Reshaping a minibinder against a SiaC family protein

The target was a SiaC family regulatory phosphoprotein domain-containing protein from Cytophagales.

Target sequence: MNDLSIKGYACSPTVYFNDQTGELTLDGEYYQEYDVAFFKPVYDWLDGYLRKKGRKITVNLKLSHLNSSARRRIDQILECLQDYHTSHKGKVMVKWFYFDTDTKEEGIELAETFNNLPIHVLPV

Starting minibinder: MTNEEVEALPPEFREFFRSQLIRRAQILDQERKNNPGMSREEMFRRYKQAYRAVEEALERRMREAAQ

Predicted starting complex, target first:
């Protein structure tokens, strides 16, 4: 399968998922309403990628200004990654990057929610 | 509107809603490029206003189709 590359807008993040390295990056604000067209290719790529066992995956999340719909989308991604990791199909590490108090607190909350997934909350 | 509510619309109204949201997001992105000093908070406020306007336009179009 090929890399996934989506150029972001003001209200939706830039996405780059590298098939060869296992580095998966989402970067930007994410408050777009009715984001089905944006999110479907992201999740479909990930679902396909996780069908193969033995992958080493690093997820880089540089996200801010998440509305409730966007947060559910991030939860969907992390749920399937956590299942992949805890079932020993492969190895996953998540890096959440913060640049202010709000983004730091959001990263801490994610790490508490997905406590079976290694999530590191890091300064930019 | 929730994603489920939008997915339940008749196809012509769902496509109208989707296309209008995309158009508004593209316009907003161009406005940011033209005004690089605009804050993220102002961008968010403008997006929320545009989103409400698209919802109102959808309601009006559906009402007109029912006549």
């Amino acid at each position: 399968m090929n890399d996934l590359s989506i150029k972001g807008y003001a209200c939706s993040p830039t996405v780059y998922f590298n098939d060869q390295t296992g580095e998966l990056t989402l970067d930007g604000e994410y408050y777009q309403e009715y984001d089905v067209a944006f999110f479907k290719p992201v999740y479909d790529w990930l679902d396909g990628y996780l069908r193969k066992k033995g992958r080493k995956i690093t997820v880089n999340l540089k996200l801010s200004h998440l509305n409730s719909s966007a947060r559910r989308r991030i939860d969907q991604i992390l749920e399937c990654l956590q299942d992949y990791h805890t079932s020993h199909k492969g190895k996953v590490m998540v890096k959440w990057f913060y640049f202010d108090t709000d983004t730091k607190e959001e990263g801490i909350e994610l790490a508490e929610t997905f406590n079976n997934l290694p999530i590191h909350v890091l300064p930019v | 509107m929730t994603n489920e509510e939008v997915e339940a619309l008749p196809p012509e109204f769902r496509e109208f809603f989707r296309s209008q949201l995309i158009r508004r997001a593209q316009i907003l992105d161009q406005e940011r490029k033209n005004n690089p000093g605009m804050s993220r908070e102002e961008m968010f406020r403008r997006y929320k206003q545009a989103y409400r306007a698209v919802e109102e336009a959808l309601e009006r179009r559906m009402r007109e189709a029912a006549q």

Nothing was tested at the bench, so every structure and every effect on binding described here is a computed prediction.

The first step changed the binder's Leu21 to Phe, Arg32 to Leu and Tyr47 to Ile. On the target, Leu21 had touched Tyr34, while Arg32 had rested on Ala10 and formed a salt bridge with Glu29. Tyr47 had lain across target Cys11, Tyr31, Gln32 and Glu33, hydrogen bonding to the Glu33 backbone. The variant ranked far worse than the start and had no reliable docked position. Losing a charge pair and a broad aromatic contact together may have been too much.

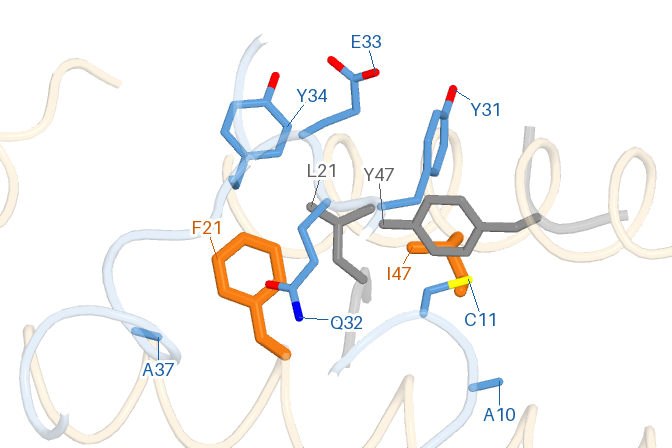
Tyr47 to Ile and Leu21 to Phe near target Tyr31, Glu33 and Tyr34, with old side chains gray, new ones orange and target residues blue. Each close-up shows one of several predicted models, with close polar atoms joined by dashes; the description keeps to bonds found in a majority of the models.

Step two changed only Arg40, in the binder's third helix, to Tyr. The arginine had paired with target Glu29, hydrogen bonded to Ser64 and touched Phe99. This was a much poorer predicted binder, with no trustworthy pose. Tyrosine cannot form the salt bridge, which this version of the design may have needed.

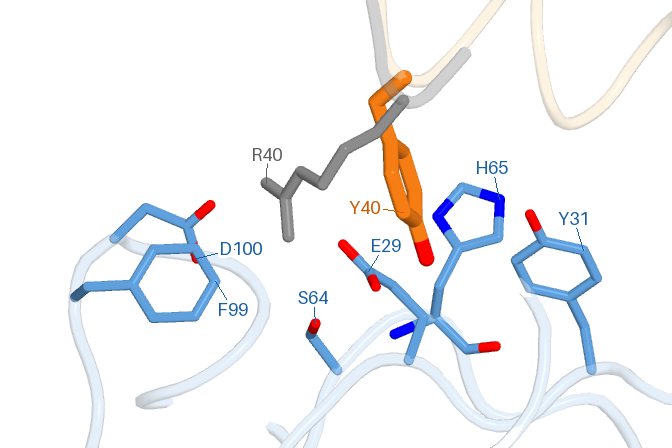
Arg40 to Tyr, overlaid on the earlier pose, near target Glu29, Ser64 and Phe99.

Next came Arg18 to Trp, Tyr47 to Ile and Tyr51 to Ser. Arg18 had leaned on target Tyr34, Tyr47 on Cys11 and the Tyr31 to Glu33 stretch, and Tyr51 on Glu33. The ranking was essentially unchanged, and the starting design stayed in place. In a shifted pose, Trp18 met target Tyr9 and Ala37, Ile47 kept only Cys11 and Tyr31, and Ser51 touched Glu33 and Tyr34. Binder Met1 took up contact with Tyr34 as Glu7 left it. Gains apparently offset losses, and Tyr47 proved replaceable in this combination.

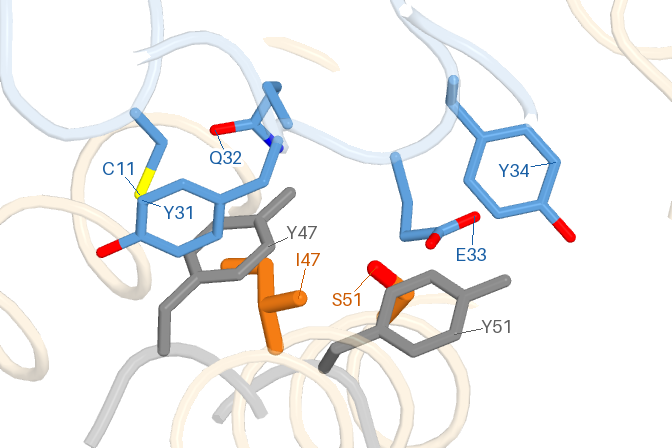
Tyr47 to Ile and Tyr51 to Ser beside target Cys11, Tyr31, Glu33 and Tyr34.

Step four combined Arg40 to Glu, Tyr47 to Leu and Tyr51 to Lys. Arg40 had been paired with target Glu29, and both tyrosines had touched Glu33. The design ranked worse and could not be placed with confidence. Putting an acid opposite Glu29 could have turned attraction into repulsion, though the missing rings may also have mattered.

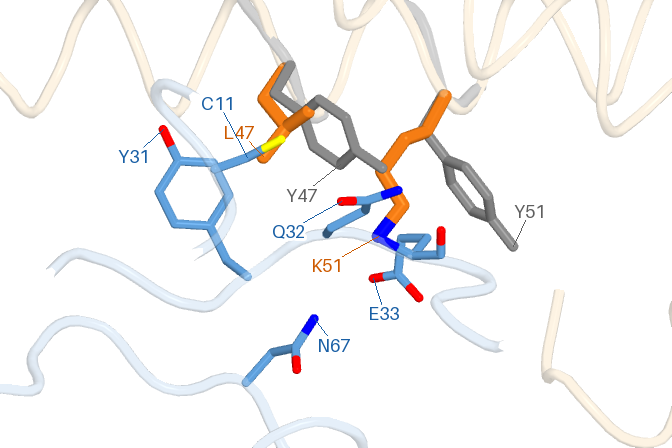
Tyr47 to Leu and Tyr51 to Lys, overlaid on the earlier pose, near target Tyr31 and Glu33.

Step five made Asn3 to Gln, Arg18 to Lys and Arg40 to Glu. Asn3, in the first helix, had touched target Tyr34 and Val36 and hydrogen bonded to Asp35; Arg18 had contacted Tyr34, and Arg40 Glu29. A poorer predicted binder resulted, its pose uncertain. The charge reversal shared with step four was a plausible cause, but it was never tried alone.

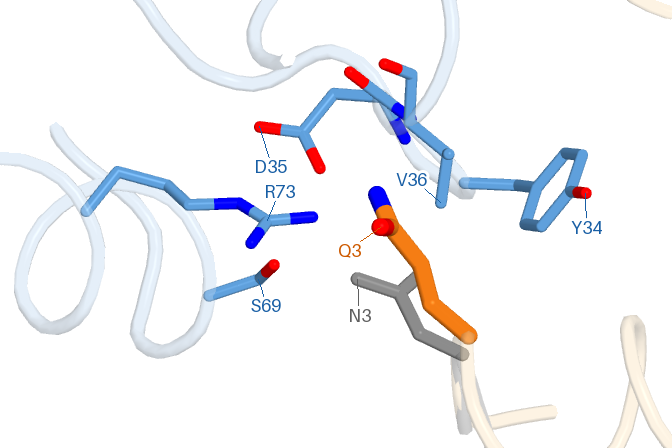
Asn3 to Gln, overlaid on the earlier pose, near target Tyr34, Asp35 and Val36.

The substitutions in step six were Glu7 to Gln, Asp29 to Glu and Phe44 to Leu. Glu7 had hydrogen bonded to target Tyr34, Asp29 had touched Tyr9 and bonded to the Ala10 backbone, and Phe44 had packed against Tyr31. The variant ranked far worse, with no dependable binding mode. Even conservative changes alter reach and shape, and these may have disturbed all three helices' contacts at once.

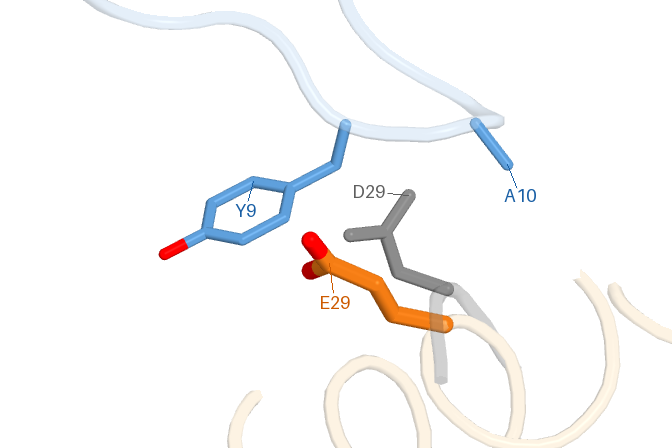
Asp29 to Glu, overlaid on the earlier pose, beside target Tyr9 and Ala10.

Step seven took Glu7 to Tyr, Lys33 to Glu and Arg40 to His. Glu7 and Arg40 had engaged target Tyr34 and Glu29 respectively, while Lys33 had sat near the like charge of target Lys7. Predicted binding was much poorer, and no clear pose emerged. Any relief from removing that repulsion was perhaps outweighed by the other changes, since histidine is shorter than arginine and usually uncharged.

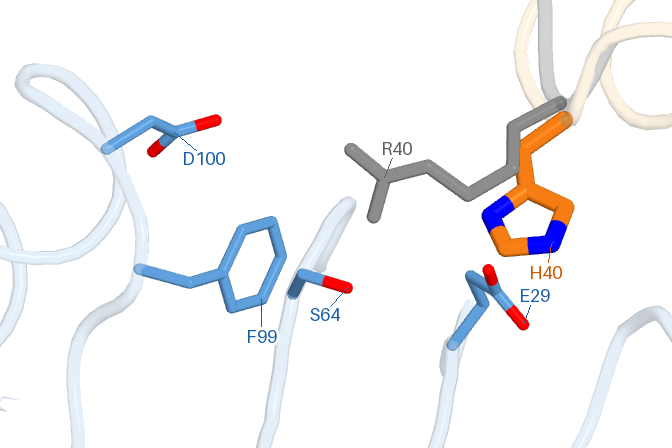
Arg40 to His, overlaid on the earlier pose, near target Glu29, Ser64 and Phe99.

In step eight, Glu41 became Asp. This third-helix residue had made no consistent contact with the target. The variant ranked better and became the working design. Asp41 hydrogen bonded to target His65, and binder Leu21 now touched Glu33. The shorter side chain probably held its carboxylate in a better position to meet the histidine.

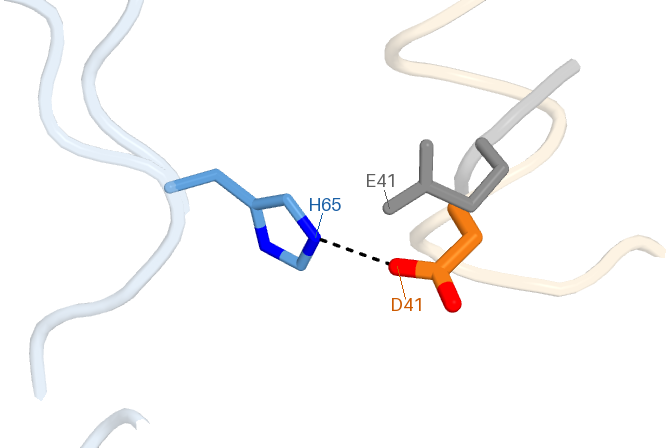
Glu41 to Asp beside target His65.

With Asp41 in place, step nine changed Glu7 to Arg, Arg18 to Lys and Tyr47 to His. The first two had contacted target Tyr34, and Tyr47 had covered the loop around Tyr31. This ranked far below the working design and gave no credible complex. Reversing a charge beside Tyr34 while shrinking the ring at 47 may have weakened neighboring anchors.

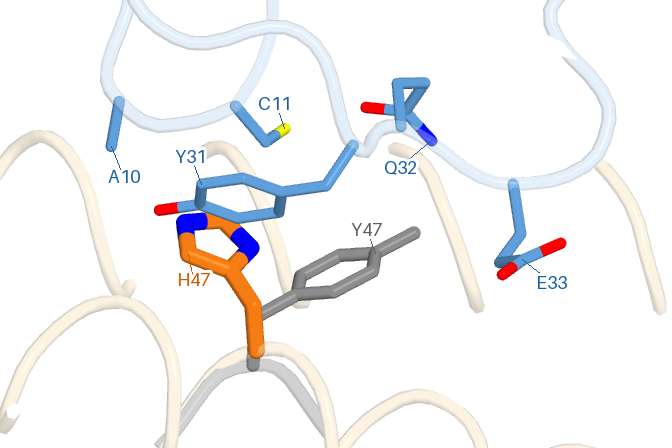
Tyr47 to His, overlaid on the earlier pose, near target Cys11, Tyr31 and Glu33.

Step ten introduced Val6 to His, Phe44 to Glu and Tyr47 to Lys. Val6 had touched target Tyr34, Phe44 had met Tyr31 and His65, and Tyr47 had also covered Tyr31. The result was a far poorer predicted binder whose placement was unresolved. Charged side chains are costly to bury and probably made poor partners for the Tyr31 ring.

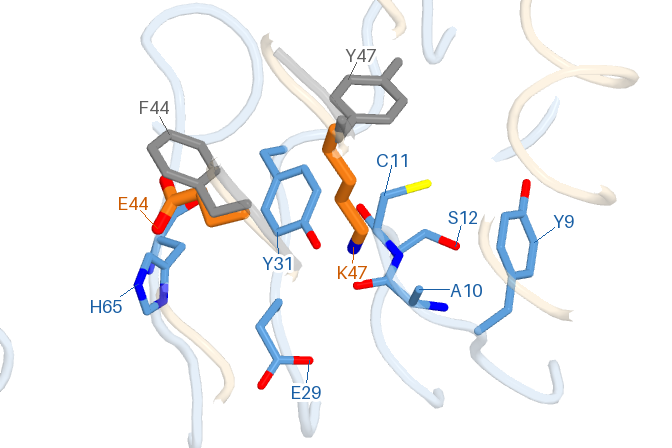
Tyr47 to Lys and Phe44 to Glu, overlaid on the earlier pose, near target Cys11, Tyr31 and His65.

Leu21 to Met, Met43 to Ile and Tyr47 to Val followed. Leu21 had contacted target Glu33, Met43 had only grazed Ala10 and Tyr31, and Tyr47 had spanned Tyr31 to Glu33. The design ranked much worse and did not dock convincingly. Valine lacks tyrosine's reach and hydroxyl, although its share of the loss could not be separated.

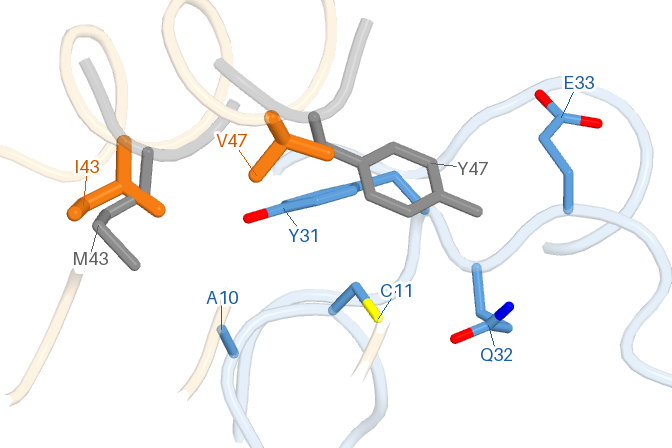
Tyr47 to Val and Met43 to Ile, overlaid on the earlier pose, near target Ala10, Cys11 and Tyr31.

Step twelve tried Arg40 to Tyr alone, now alongside Asp41. Here the arginine had paired with target Glu29 and touched His65 and Phe99. It ranked far worse, again without a secure pose. Asp41 evidently did not make up for what the arginine had supplied.

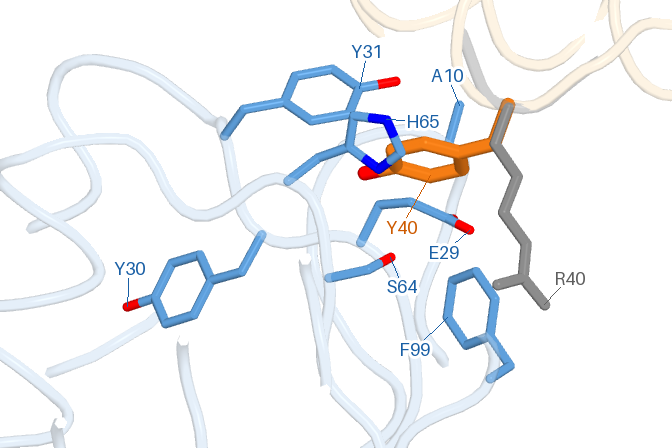
Arg40 to Tyr, overlaid on the earlier pose, among target Glu29, Tyr31, His65 and Phe99.

Step thirteen changed Lys48, a third-helix residue with no lasting target contact, to Met. The variant was a much poorer predicted binder and had no reliable pose. The contacts did not explain this, though the lysine may have offered a longer-range attraction to target Glu33.

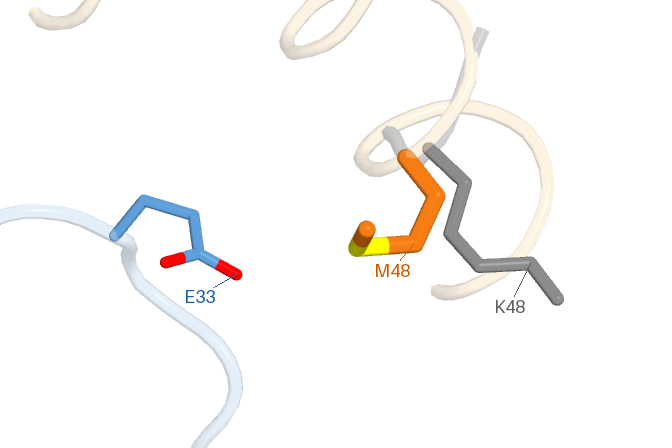
Lys48 to Met, overlaid on the earlier pose, near target Glu33.

Step fourteen brought together Arg18 to Glu, Ala25 to Asn and Arg40 to Tyr. Arg18 had rested on target Tyr34, Ala25 had just brushed Cys11, and Arg40 had held the salt bridge to Glu29. The combination ranked far better, and all three were carried forward. Glu18 hydrogen bonded to target Tyr34, Asn25 packed on Tyr9 and bonded to Gln32, and Tyr40 lay against Tyr31 and His65. Binder Leu21 returned to Tyr34 and Lys48 paired with Glu33, while Asp41 and Phe44 lost touch with His65.

Tyr40 had ranked far worse twice by itself, so its effect depended on its companions. The new second-helix contacts may have steadied a pose in which aromatic packing could replace the salt bridge, but no one substitution could claim the gain.

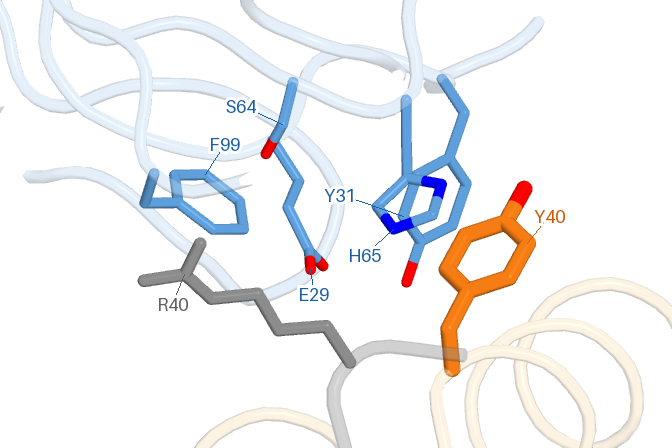
Arg40 to Tyr among target Glu29, Tyr31 and His65.

Step fifteen changed the new Tyr40, which had touched target Tyr31 and His65, to Ile. This ranked worse than the working design. Ile40 kept His65 but lost Tyr31; binder Phe44 regained His65, and the Lys48 salt bridge to target Glu33 disappeared. In this setting, the longer, flat tyrosine seemed better able to span both target rings.

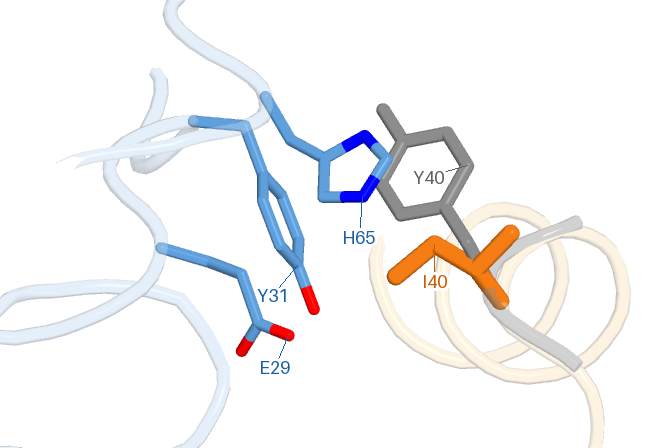
Tyr40 to Ile near target Glu29, Tyr31 and His65.

Glu18 to Asn was the sole substitution in step sixteen. The glutamate had packed against target Tyr34 and hydrogen bonded to it. Predicted binding became far poorer, with no well-defined pose. Asparagine may have been too short to reach. Charge alone was a less complete explanation, since earlier designs had docked with Arg or Trp here.

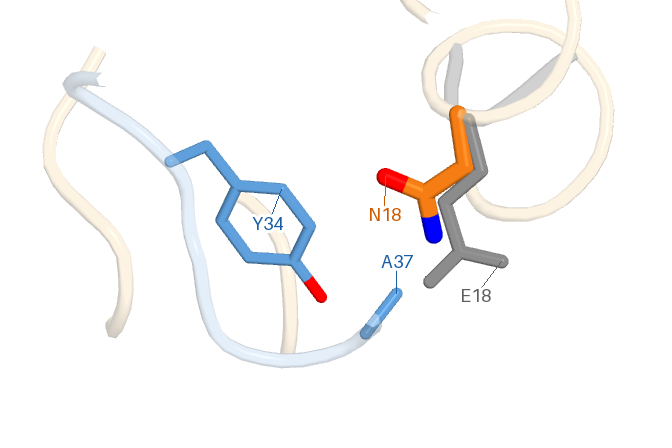
Glu18 to Asn, overlaid on the earlier pose, near target Tyr34 and Ala37.

Step seventeen changed Phe44, which had packed on target Tyr31, to His. A better predicted binder emerged and replaced the working design. His44 touched the same tyrosine, so the contacts offered no clear explanation. A smaller, more polar ring may have suited the spot while preserving aromatic packing.

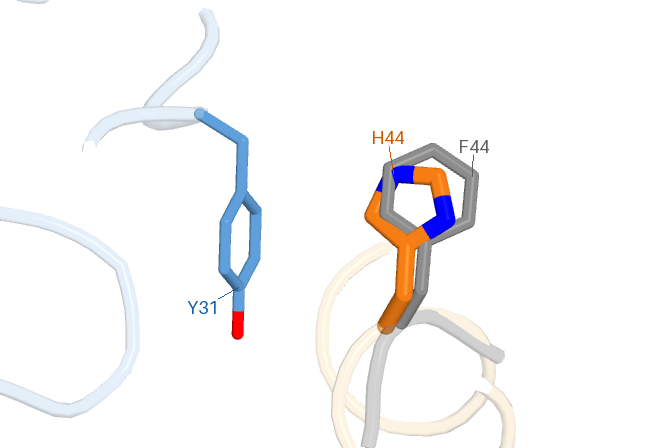
Phe44 to His beside target Tyr31.

Step eighteen made Asn3 to Asp, Ile22 to Leu and Lys48 to Met. Asn3 had touched target Tyr34 and Val36, Ile22 had scarcely reached Tyr9, and Lys48 had formed a salt bridge with Glu33. The variant ranked better, and the substitutions were kept. Asp3 stayed on target Val36 and paired with Arg73, despite the like charge of nearby Asp35. Leu22 packed on Tyr9, and Met48 on Glu33. The new charge pair and packing may have outweighed the lost bridge. Met48 had fared badly alone in an earlier design, so it could not be credited separately.

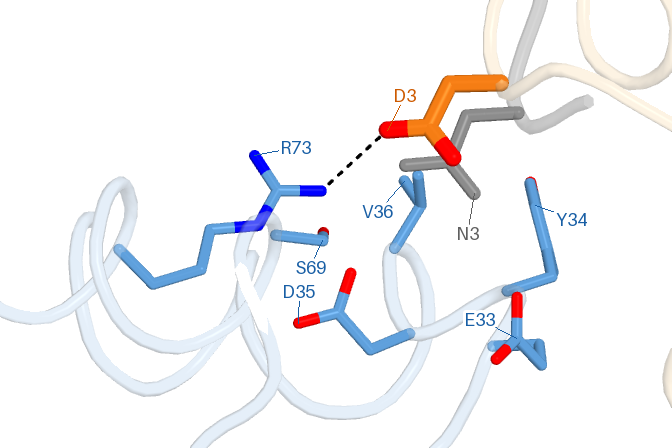
Asn3 to Asp near target Asp35, Val36 and Arg73.

That design was the best overall. It ranked far better than the start and had a confidently predicted interface, carrying Asp3, Glu18, Leu22, Asn25, Tyr40, Asp41, His44 and Met48.

Final minibinder: MTDEEVEALPPEFREFFESQLLRRNQILDQERKNNPGMSYDEMHRRYMQAYRAVEEALERRMREAAQ

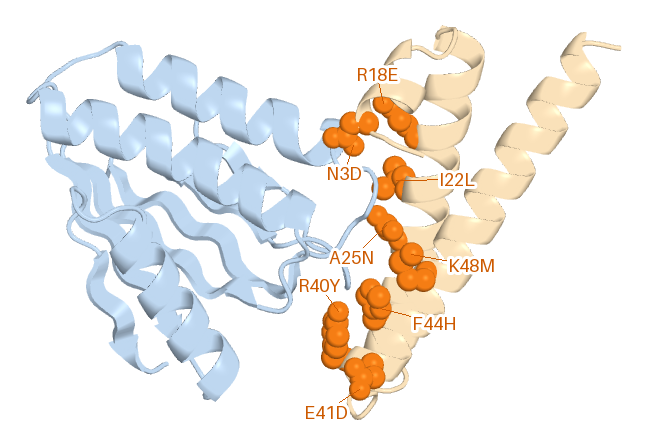
The whole final complex, with the target pale blue, the binder pale orange and side chains that differ from the start as orange spheres.

The predictions favored a binder that gathered around the target's loop tyrosines. Target Tyr34 was met by binder Val6, Phe17, Leu21 and Glu18, with a hydrogen bond from Glu7. Glu18 only packed there in the final model, but was strongly preferred over the shorter Asn. Target Tyr9 was covered by binder Leu22, Asn25, Gln26 and Asp29, with the short polar side chains also reaching the target: Asn25 to Gln32, and Asp29 to Lys7 and the Ala10 backbone.

Against target Tyr31, the predictions favored rings: Tyr over Ile at binder position 40, His over Phe at 44, and Tyr at 47, where no variant carrying a replacement ranked better. Binder Met48 and Tyr51 packed on target Glu33, and an acid at position 3 could pair with target Arg73.

They argued against an acid at binder position 40, facing target Glu29, and against charges at 44 and 47, though these were tried only in combinations. They also cautioned against transplanting Tyr40 or Met48 alone, since each appeared in an improved design only alongside other changes.